How does a small helical protein hold a surface where greasy side chains, charged groups and exposed backbone lie side by side? That is the problem posed by this site on an integrase family protein from Rhodothermus. Every structure and binding effect here is computed, and none is measured.

Target sequence: MLPEKLPLPAASAFADDLLPLFLSRCRSENTRRAYRNDLEEFFGLFFEDGRLSLENVSKVTFAHVNLYIEHLKRSGCAENTLRRKISSVSSFFKWAEAVELVDRSPVVRLLVQLPRASKERHIVTLSREEARQMLEAARAHPRTGIRDEALVRVLLYCWLRRSEAAAMNFEHIRKIGAHYVLRLPRTKKGTEEIVKIPPHCMTSLERLAAFYGEARGPVWRSFSNNSRGRRLSAQSIYNIVARLAREIGLDRRIGAHTLRHTGITLAVQGGAPLHKVRTQARHADIQTTMVYVHQQDFLDDNAADYVHL

Starting binder, with 73 residues in three helices: SAEIIAELIQAFLARLYAAVEQLYTPANNSIFRLLLSATKGVYEDFKEKFSEENQAKIEDMLEDIHSLLKELS

The predicted pose of the binder on its target:
């Protein structure tokens, strides 16, 4: 029931900014200040006027909440502070739902986190021998072998996503001292992400460039009569990998993502330090890299064993 | 600002790709598709304010995740 004593201009002002109405239910000045700061931060991120107007509030979805969480993590926000800020947003939308300003709080629904890794979940990878067999099968193709062997090798060692492989140009390869790197697009202009190209991968790439008669343009090109020389699509890259997997007798779905997983797994099994694996895999969070680690290493190779007094 | 939102979308999509890559099961397919479509919705709301470079990069990332989900499902 709307308060009968509110003048029409005051009721109209609430439609333009709901924050005073929400804060009026709070009894502590410290609580009101915290809510104000957190909600102004949230709405200021996504709306030019930064207002908790009815229009802006109705546009918020769980995607906005997820992006706000990303923002807080990138700002270096401590875990407890992050939870407190999310609780402020949650309290507002729970109130807005209760007073029927929104149909459902986007926060309650968006507390569905990314699925957690399970010890029973099996990441599809190739064994070391299966990976070797893939390279041998690729190399054996009389027409496409020079391309296909290089492709499998690059996916196993450079850990590219399917679209990154498809977009790969020779111009993206840069020599830094005695090493070669592949430059990848970044979210901002400026310094690009890089991954190392091991020497044996570079050897295969140089042979491919010599076969093409040039070291520019798409690295992965069609050898088919209808489209010879054109850039391979991400789907074509999947199809090449899947065909090779079938040729060596694998019944599992094997694609570029499988080779990326295989390369990371073999690197961890080979004893590479996890921070180096994270860098080459370009994992934003070390927890993503931890999926590849056996849980029993704690006792066999403990960090405490590296303390030397 | 619009550039900050573009950066946040890219950061989240990078995390989403990794999660699908490592954690996909048939049981969580719908959750991953929901996260992808909702993030695409925010992108569409802001895309006219993004640089052409950021539009292309975000669209590539959206397609990468979509293709990965198709490959796994």
């Amino acid at each position: 029931m709307l308060p009968e004593k509110l003048p029409l201009p005051a009721a109209s002002a609430f439609a333009d900014d709901l924050l005073p109405l929400f804060l009026s239910r709070c009894r502590s000045e410290n609580t009101r200040r915290a809510y104000r700061n957190d909600l102004e931060e949230f709405f200021g991120l996504f709306f030019e006027d930064g207002r908790l107007s009815l229009e802006n509030v109705s546009k918020v979805t769980f995607a906005h909440v997820n992006l706000y969480i990303e923002h807080l993590k990138r700002s270096g926000c401590a875990e407890n502070t992050l939870r407190r800020k999310i609780s402020s947003v949650s309290s507002f939308f729970k109130w807005a739902e209760a007073v029927e300003l929104v149909d459902r709080s986007p926060v309650v629904r968006l507390l569905v986190q990314l699925p957690r890794a399970s010890k029973e979940r099996h990441i599809v990878t190739l064994s070391r021998e299966e990976a070797r067999q893939m390279l041998e099968a690729a190399r054996a193709h009389p027409r496409t072998g020079i391309r296909d062997e290089a492709l499998v090798r690059v996916l196993l060692y450079c850990w590219l996503r399917r679209s990154e492989a498809a977009a790969m140009n020779f111009e993206h390869i840069r020599k830094i001292g005695a090493h070669y790197v592949l430059r990848l697009p970044r979210t901002k202009k400026g310094t690009e992400e890089i991954v190392k190209i091991p020497p044996h991968c570079m050897t295969s790439l140089e042979r491919l460039a010599a076969f093409y008669g040039e070291a520019r343009g798409p690295v992965w090109r069609s050898f088919s009569n209808n489209s010879r020389g054109r850039r391979l699509s991400a789907q074509s890259i999947y199809n090449i990998v899947a065909r090779l997997a079938r040729e060596i007798g694998l019944d599992r779905r094997i694609g570029a993502h499988t080779l990326r997983h295989t390369g990371i797994t073999l690197a961890v099994q080979g004893g590479a330090p996890l921070h180096k694996v994270r860098t080459q895999a370009r994992h934003a969070d070390i927890q993503t890299t931890m999926v590849y680690v056996h849980q029993q290493d704690f006792l066999d190779d403990n960090a405490a064993d590296y303390v030397h007094l | 600002s619009a550039e900050i939102i573009a950066e946040l979308i890219q950061a989240f999509l990078a995390r989403l790709y990794a999660a699908v890559e490592q954690l996909y099961t048939p049981a969580n397919n719908s959750i991953f598709r929901l996260l992808l479509s909702a993030t695409k919705g925010v992108y569409e709301d802001f895309k006219e304010k993004f640089s052409e470079e950021n539009q292309a990069k975000i669209e590539d990332m959206l397609e990468d995740i979509h293709s990965l989900l198709k490959e796994l499902s």

Each candidate is made from, and compared with, the best design so far, called the reference. Changes always refer to binder residues.

Problem: Ala14, in helix 1, has no steady target contact. What is the expected outcome of Ala14→Gln?

Solution: Binding likely improves, and this candidate becomes the reference. Gln14 finds no steady partner either, so direct contacts do not explain the gain.

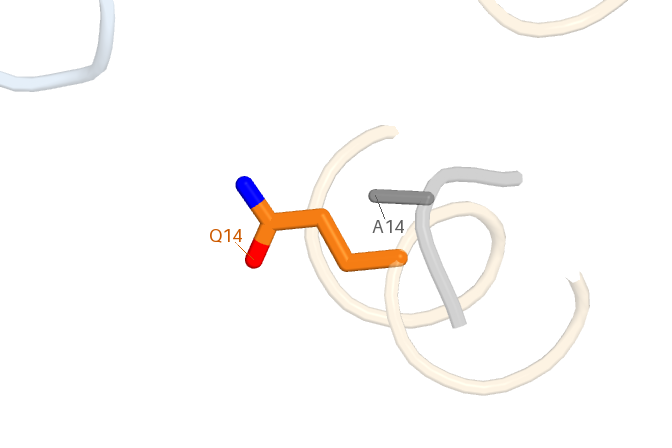
Ala14→Gln, with the old side chain gray and the new orange; target residues, blue in other close-ups, are too distant to appear. Each close-up shows one of several predicted models, with close polar atoms joined by dashes; the text counts only contacts that most of the models share.

Problem: Leu34, in helix 2, grazes target Phe62. Is Leu34→Phe likely to make the binder stickier?

Solution: No, it is predicted to be far less sticky. The new ring does rest against target Phe62, so the contacts leave the loss unexplained; perhaps its bulk is hard to accommodate.

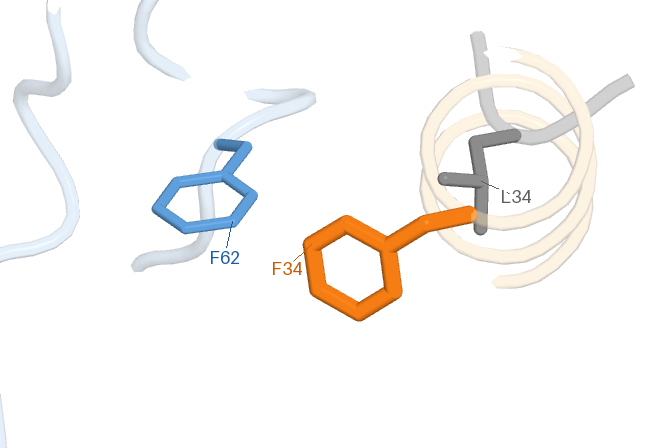
Leu34→Phe beside target Phe62.

Problem: Leu8, in helix 1, nestles among target Leu45, Leu67, Glu70 and His71. Which way does affinity move with Leu8→Ile?

Solution: Predicted affinity stays about level, and the reference keeps leucine. Isoleucine meets the same partners, presumably because it is similarly sized and hydrophobic.

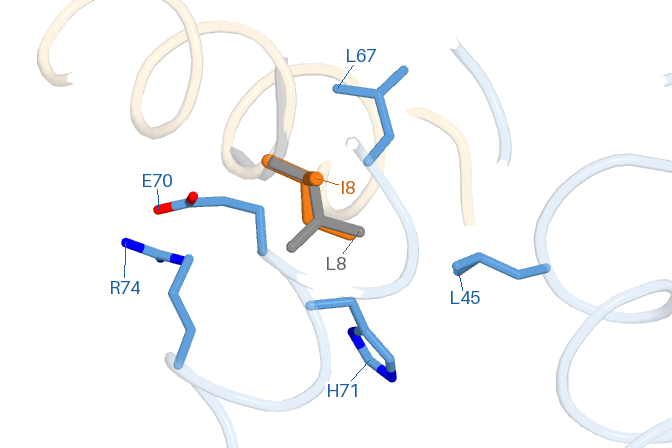
Leu8→Ile among target Leu45, Leu67, Glu70, His71 and Arg74.

Problem: Gln22, in helix 1, makes a backbone hydrogen bond with target Arg121 and touches target Thr288 and Val291. Leu35, in helix 2, lies against target Phe62 and Leu111. Do Gln22→Glu and Leu35→Ala together push affinity up or down?

Solution: Far down, by prediction. The binder shifts, Glu22 has no steady partner, and Ala35 scarcely reaches target Phe62. The new charge, the lost bulk or both could be responsible.

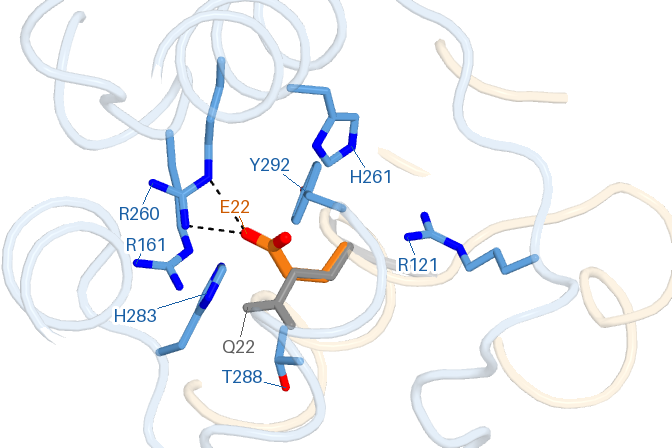
Gln22→Glu near target Arg121, Thr288 and Tyr292, with the old binder overlaid on the new pose.

Problem: Does Leu35→His alone, replacing that same leucine on target Phe62 and Leu111, make for better binding?

Solution: Yes, modelled binding goes up, and His35 joins the reference. It keeps both contacts and adds a hydrogen bond to target Asn66, suggesting that a polar group suits this spot if the packing survives.

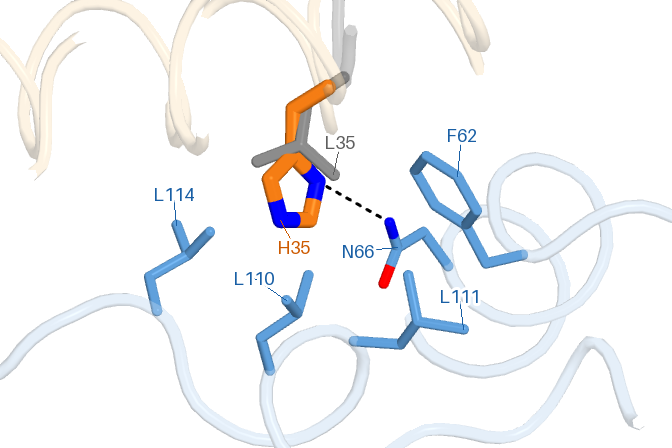
Leu35→His with target Phe62, Asn66 and Leu111.

Problem: Val42, in helix 2, touches target Ala63, His64 and Leu67, while Lys57, in helix 3, hydrogen-bonds to the backbone of target Pro185. Does a candidate with Val42→Glu and Lys57→Thr gain or lose affinity?

Solution: It is predicted to lose heavily. No reliable bound arrangement emerges, so new contacts cannot be read. Burying a carboxylate against a largely nonpolar patch is a plausible cost, but neither change is tested alone.

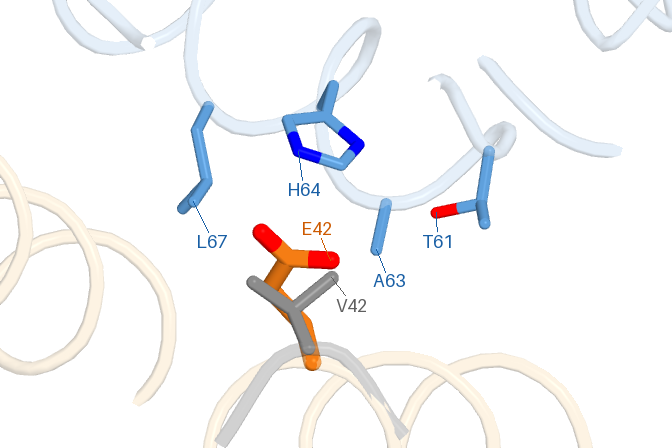
Val42→Glu with target Thr61, Ala63, His64 and Leu67.

Problem: Leu8 sits among target Leu45, Leu67, Glu70 and His71, and Leu68, in helix 3, leans on target His257. What should we expect from Leu8→Phe with Leu68→Val?

Solution: Binding is likely much impaired, and the binder cannot be placed with confidence. The ring may crowd its neighbours, or valine may fall short of the target histidine; the pairing hides which matters.

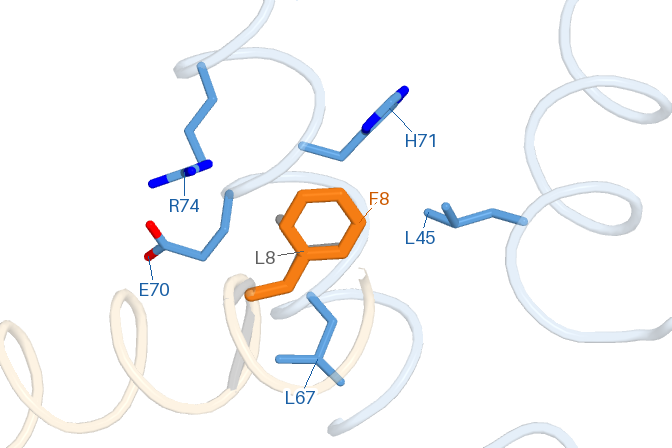
Leu8→Phe overlaid on the earlier pose, near target Leu45, Leu67, Glu70 and His71.

Problem: Is Leu8→Lys, in that same nook beside target Leu45 and Glu70, likely to make the binder stickier?

Solution: No, likely far less sticky, with no dependable pose. Although target Glu70 offers an opposite charge, it probably cannot repay the cost of stripping water from lysine among leucines.

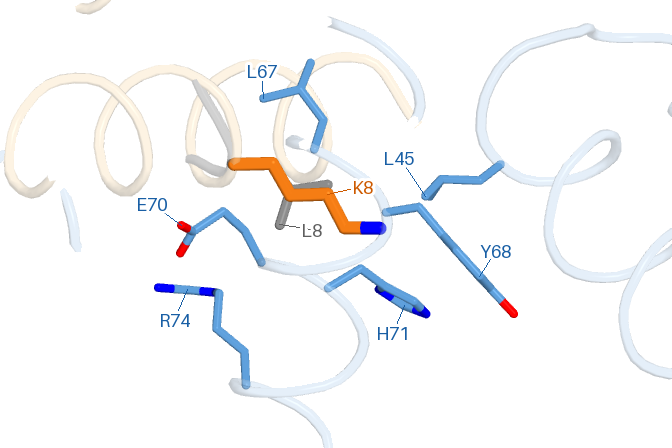
Leu8→Lys overlaid on the earlier pose, near target Leu45, Leu67, Glu70 and His71.

Problem: Ala38, in helix 2, rests on target Phe62. Where does affinity go with Ala38→Ser?

Solution: Almost nowhere, in the prediction, and alanine stays. Serine keeps the contact, probably because it too is small. The binder shifts, gaining packing on target Leu111, Leu114 and Ala284 but losing the Ala63 contact and the Asn66 hydrogen bond, effects that may cancel.

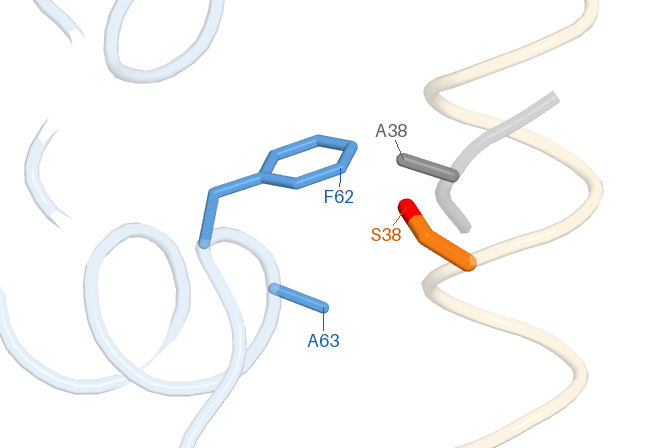
Ala38→Ser beside target Phe62 and Ala63.

Problem: Binder Phe46, in helix 2, touches the target's own Phe46, and Leu8 occupies its nook by target Leu45. Does combining Leu8→Ile with Phe46→Tyr gain or lose affinity?

Solution: Neither; computed affinity is about unchanged, and the reference stands. Ile8 keeps leucine's partners, and Tyr46 adds a hydrogen bond to the backbone of target Phe46. Perhaps offsetting this, binder Ile5 loses its packing and binder His35 its hydrogen bond.

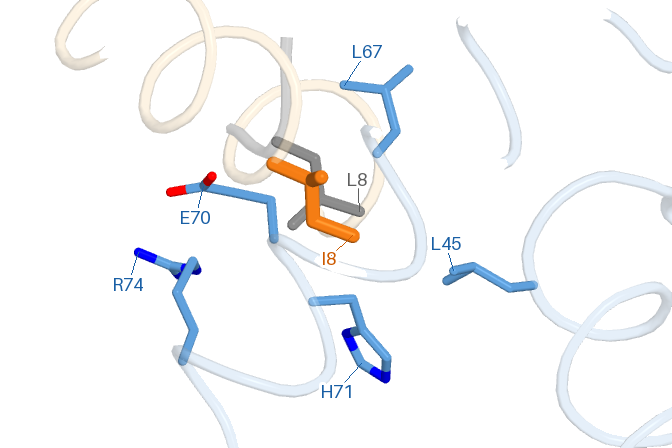
Leu8→Ile with target Leu45, Leu67, Glu70, His71 and Arg74.

Problem: Ile4, in helix 1, only brushes target Leu45, while His35 touches target Phe62 and Leu111 and bonds to target Asn66. What is the expected outcome of Ile4→Leu with His35→Gln?

Solution: Binding likely improves, and both changes enter the reference. In a shifted pose, Leu4 settles onto target Leu45. Gln35 lies against target Phe62 and Leu114 and hydrogen-bonds to target Asn66 and the backbone of target Leu111, fitting an amide's ability to both donate and accept. Binder Asp60 also gains a salt bridge to target Arg186. Either change, or both, could supply the benefit.

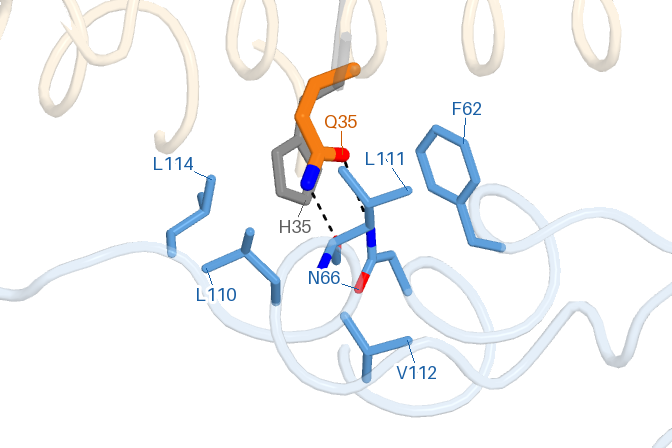
His35→Gln with target Phe62, Asn66, Leu111 and Leu114.

Problem: Leu23, in helix 1, lies along target loop residues Pro115, Arg116, Ala117 and Arg121. Does Leu23→Glu push affinity up or down?

Solution: Down, by prediction. Glu23 hydrogen-bonds to the backbone of target Ala117, but loses target Arg121 and forms no salt bridge. Despite its arginines, this loop seems to prefer a nonpolar partner.

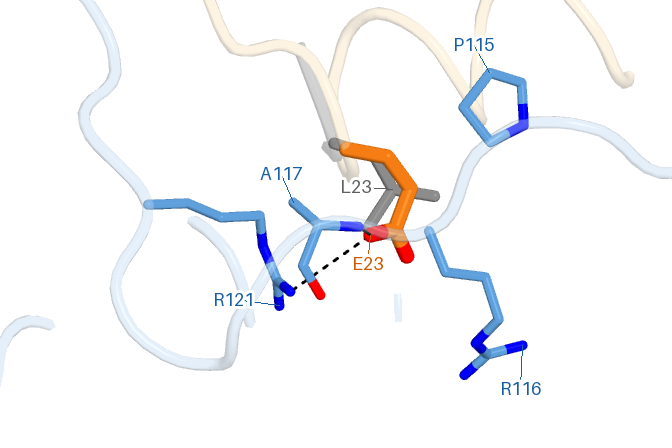
Leu23→Glu with target Pro115, Arg116, Ala117 and Arg121, the old binder overlaid on the new pose.

Problem: Thr25, in a binder loop, just reaches target Arg121. Does Thr25→Trp improve binding?

Solution: No, it is expected to bind worse. Tryptophan merely skims target Ser118 and Glu120, so its large ring probably buries little, though these contacts do not really explain the loss.

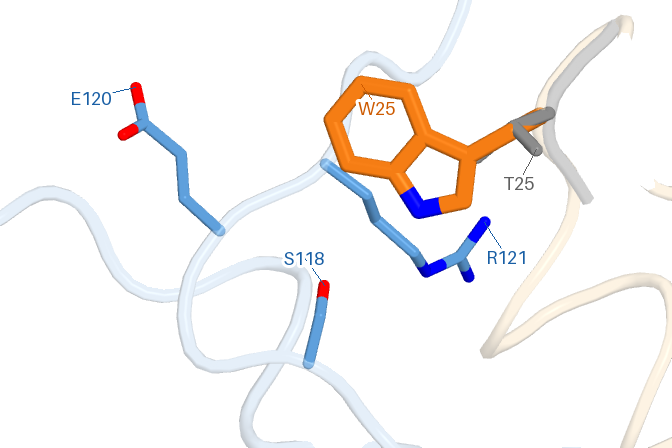
Thr25→Trp with target Ser118, Glu120 and Arg121, the old binder overlaid on the new pose.

Problem: Leu23 still covers target Pro115, Arg116, Ala117 and Arg121. Does the Leu23→Phe candidate gain or lose affinity?

Solution: Neither, as modelled, so leucine remains. The ring gives up target Arg121 but holds the rest, while binder Asn28 and Ile31 meet target Pro115. Hydrophobic character appears to matter more here than exact shape.

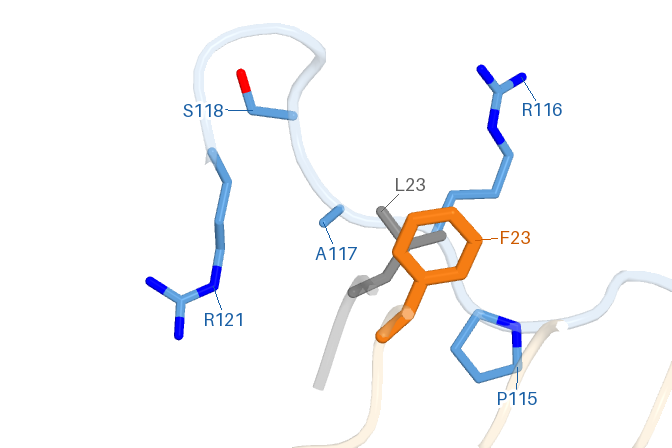
Leu23→Phe with target Pro115, Arg116, Ala117, Ser118 and Arg121.

Problem: Ile5, in helix 1, presses against target Leu45 and Phe46. What should we expect from Ile5→Thr?

Solution: Binding is likely much impaired. Threonine trades that packing for a hydrogen bond to the backbone of target Leu45, apparently poor compensation for the lost hydrophobic contact.

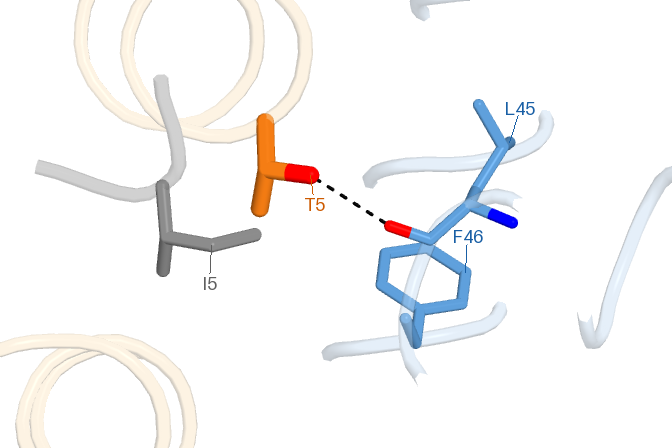
Ile5→Thr beside target Leu45 and Phe46.

The best design carries Ile4→Leu, Ala14→Gln and Leu35→Gln, and is predicted to bind far better than the start, with a confidently modelled interface.

Final sequence: SAELIAELIQAFLQRLYAAVEQLYTPANNSIFRLQLSATKGVYEDFKEKFSEENQAKIEDMLEDIHSLLKELS

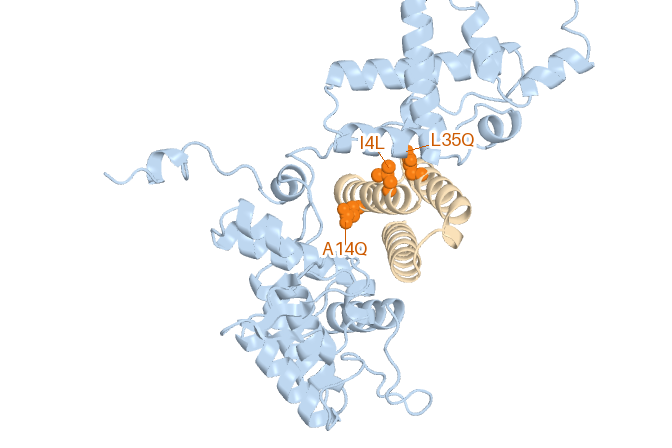
The final complex, with the target pale blue, the binder pale orange and side chains that differ from the start as orange spheres.

What, then, does this target want? The predictions favor a hydrophobic face on helix 1, with Leu4, Ile5 and leucine or isoleucine at position 8 around target Leu45, and Ile9 and Phe12 on target Leu67. They favor leucine or phenylalanine at binder position 23, a small residue at 38, and a side chain at 35 that both covers target Phe62 and offers hydrogen bonds. The best model also retains nonpolar Val42 and Leu68 on the binder, and pairs binder Glu7, Arg15, Lys49, Asp60 and Glu71 with target Arg74, Glu70, Glu48, Arg186 and Arg162, respectively.

In the binder, the predictions disfavor lysine at 8, glutamate at 23, threonine at 5, tryptophan at 25 and phenylalanine at 34. Glutamate at 22 or 42, alanine at 35, threonine at 57, phenylalanine at 8 and valine at 68 are suspect only as members of pairs. Overall, they favor polar contacts that add to hydrophobic packing over those that replace it.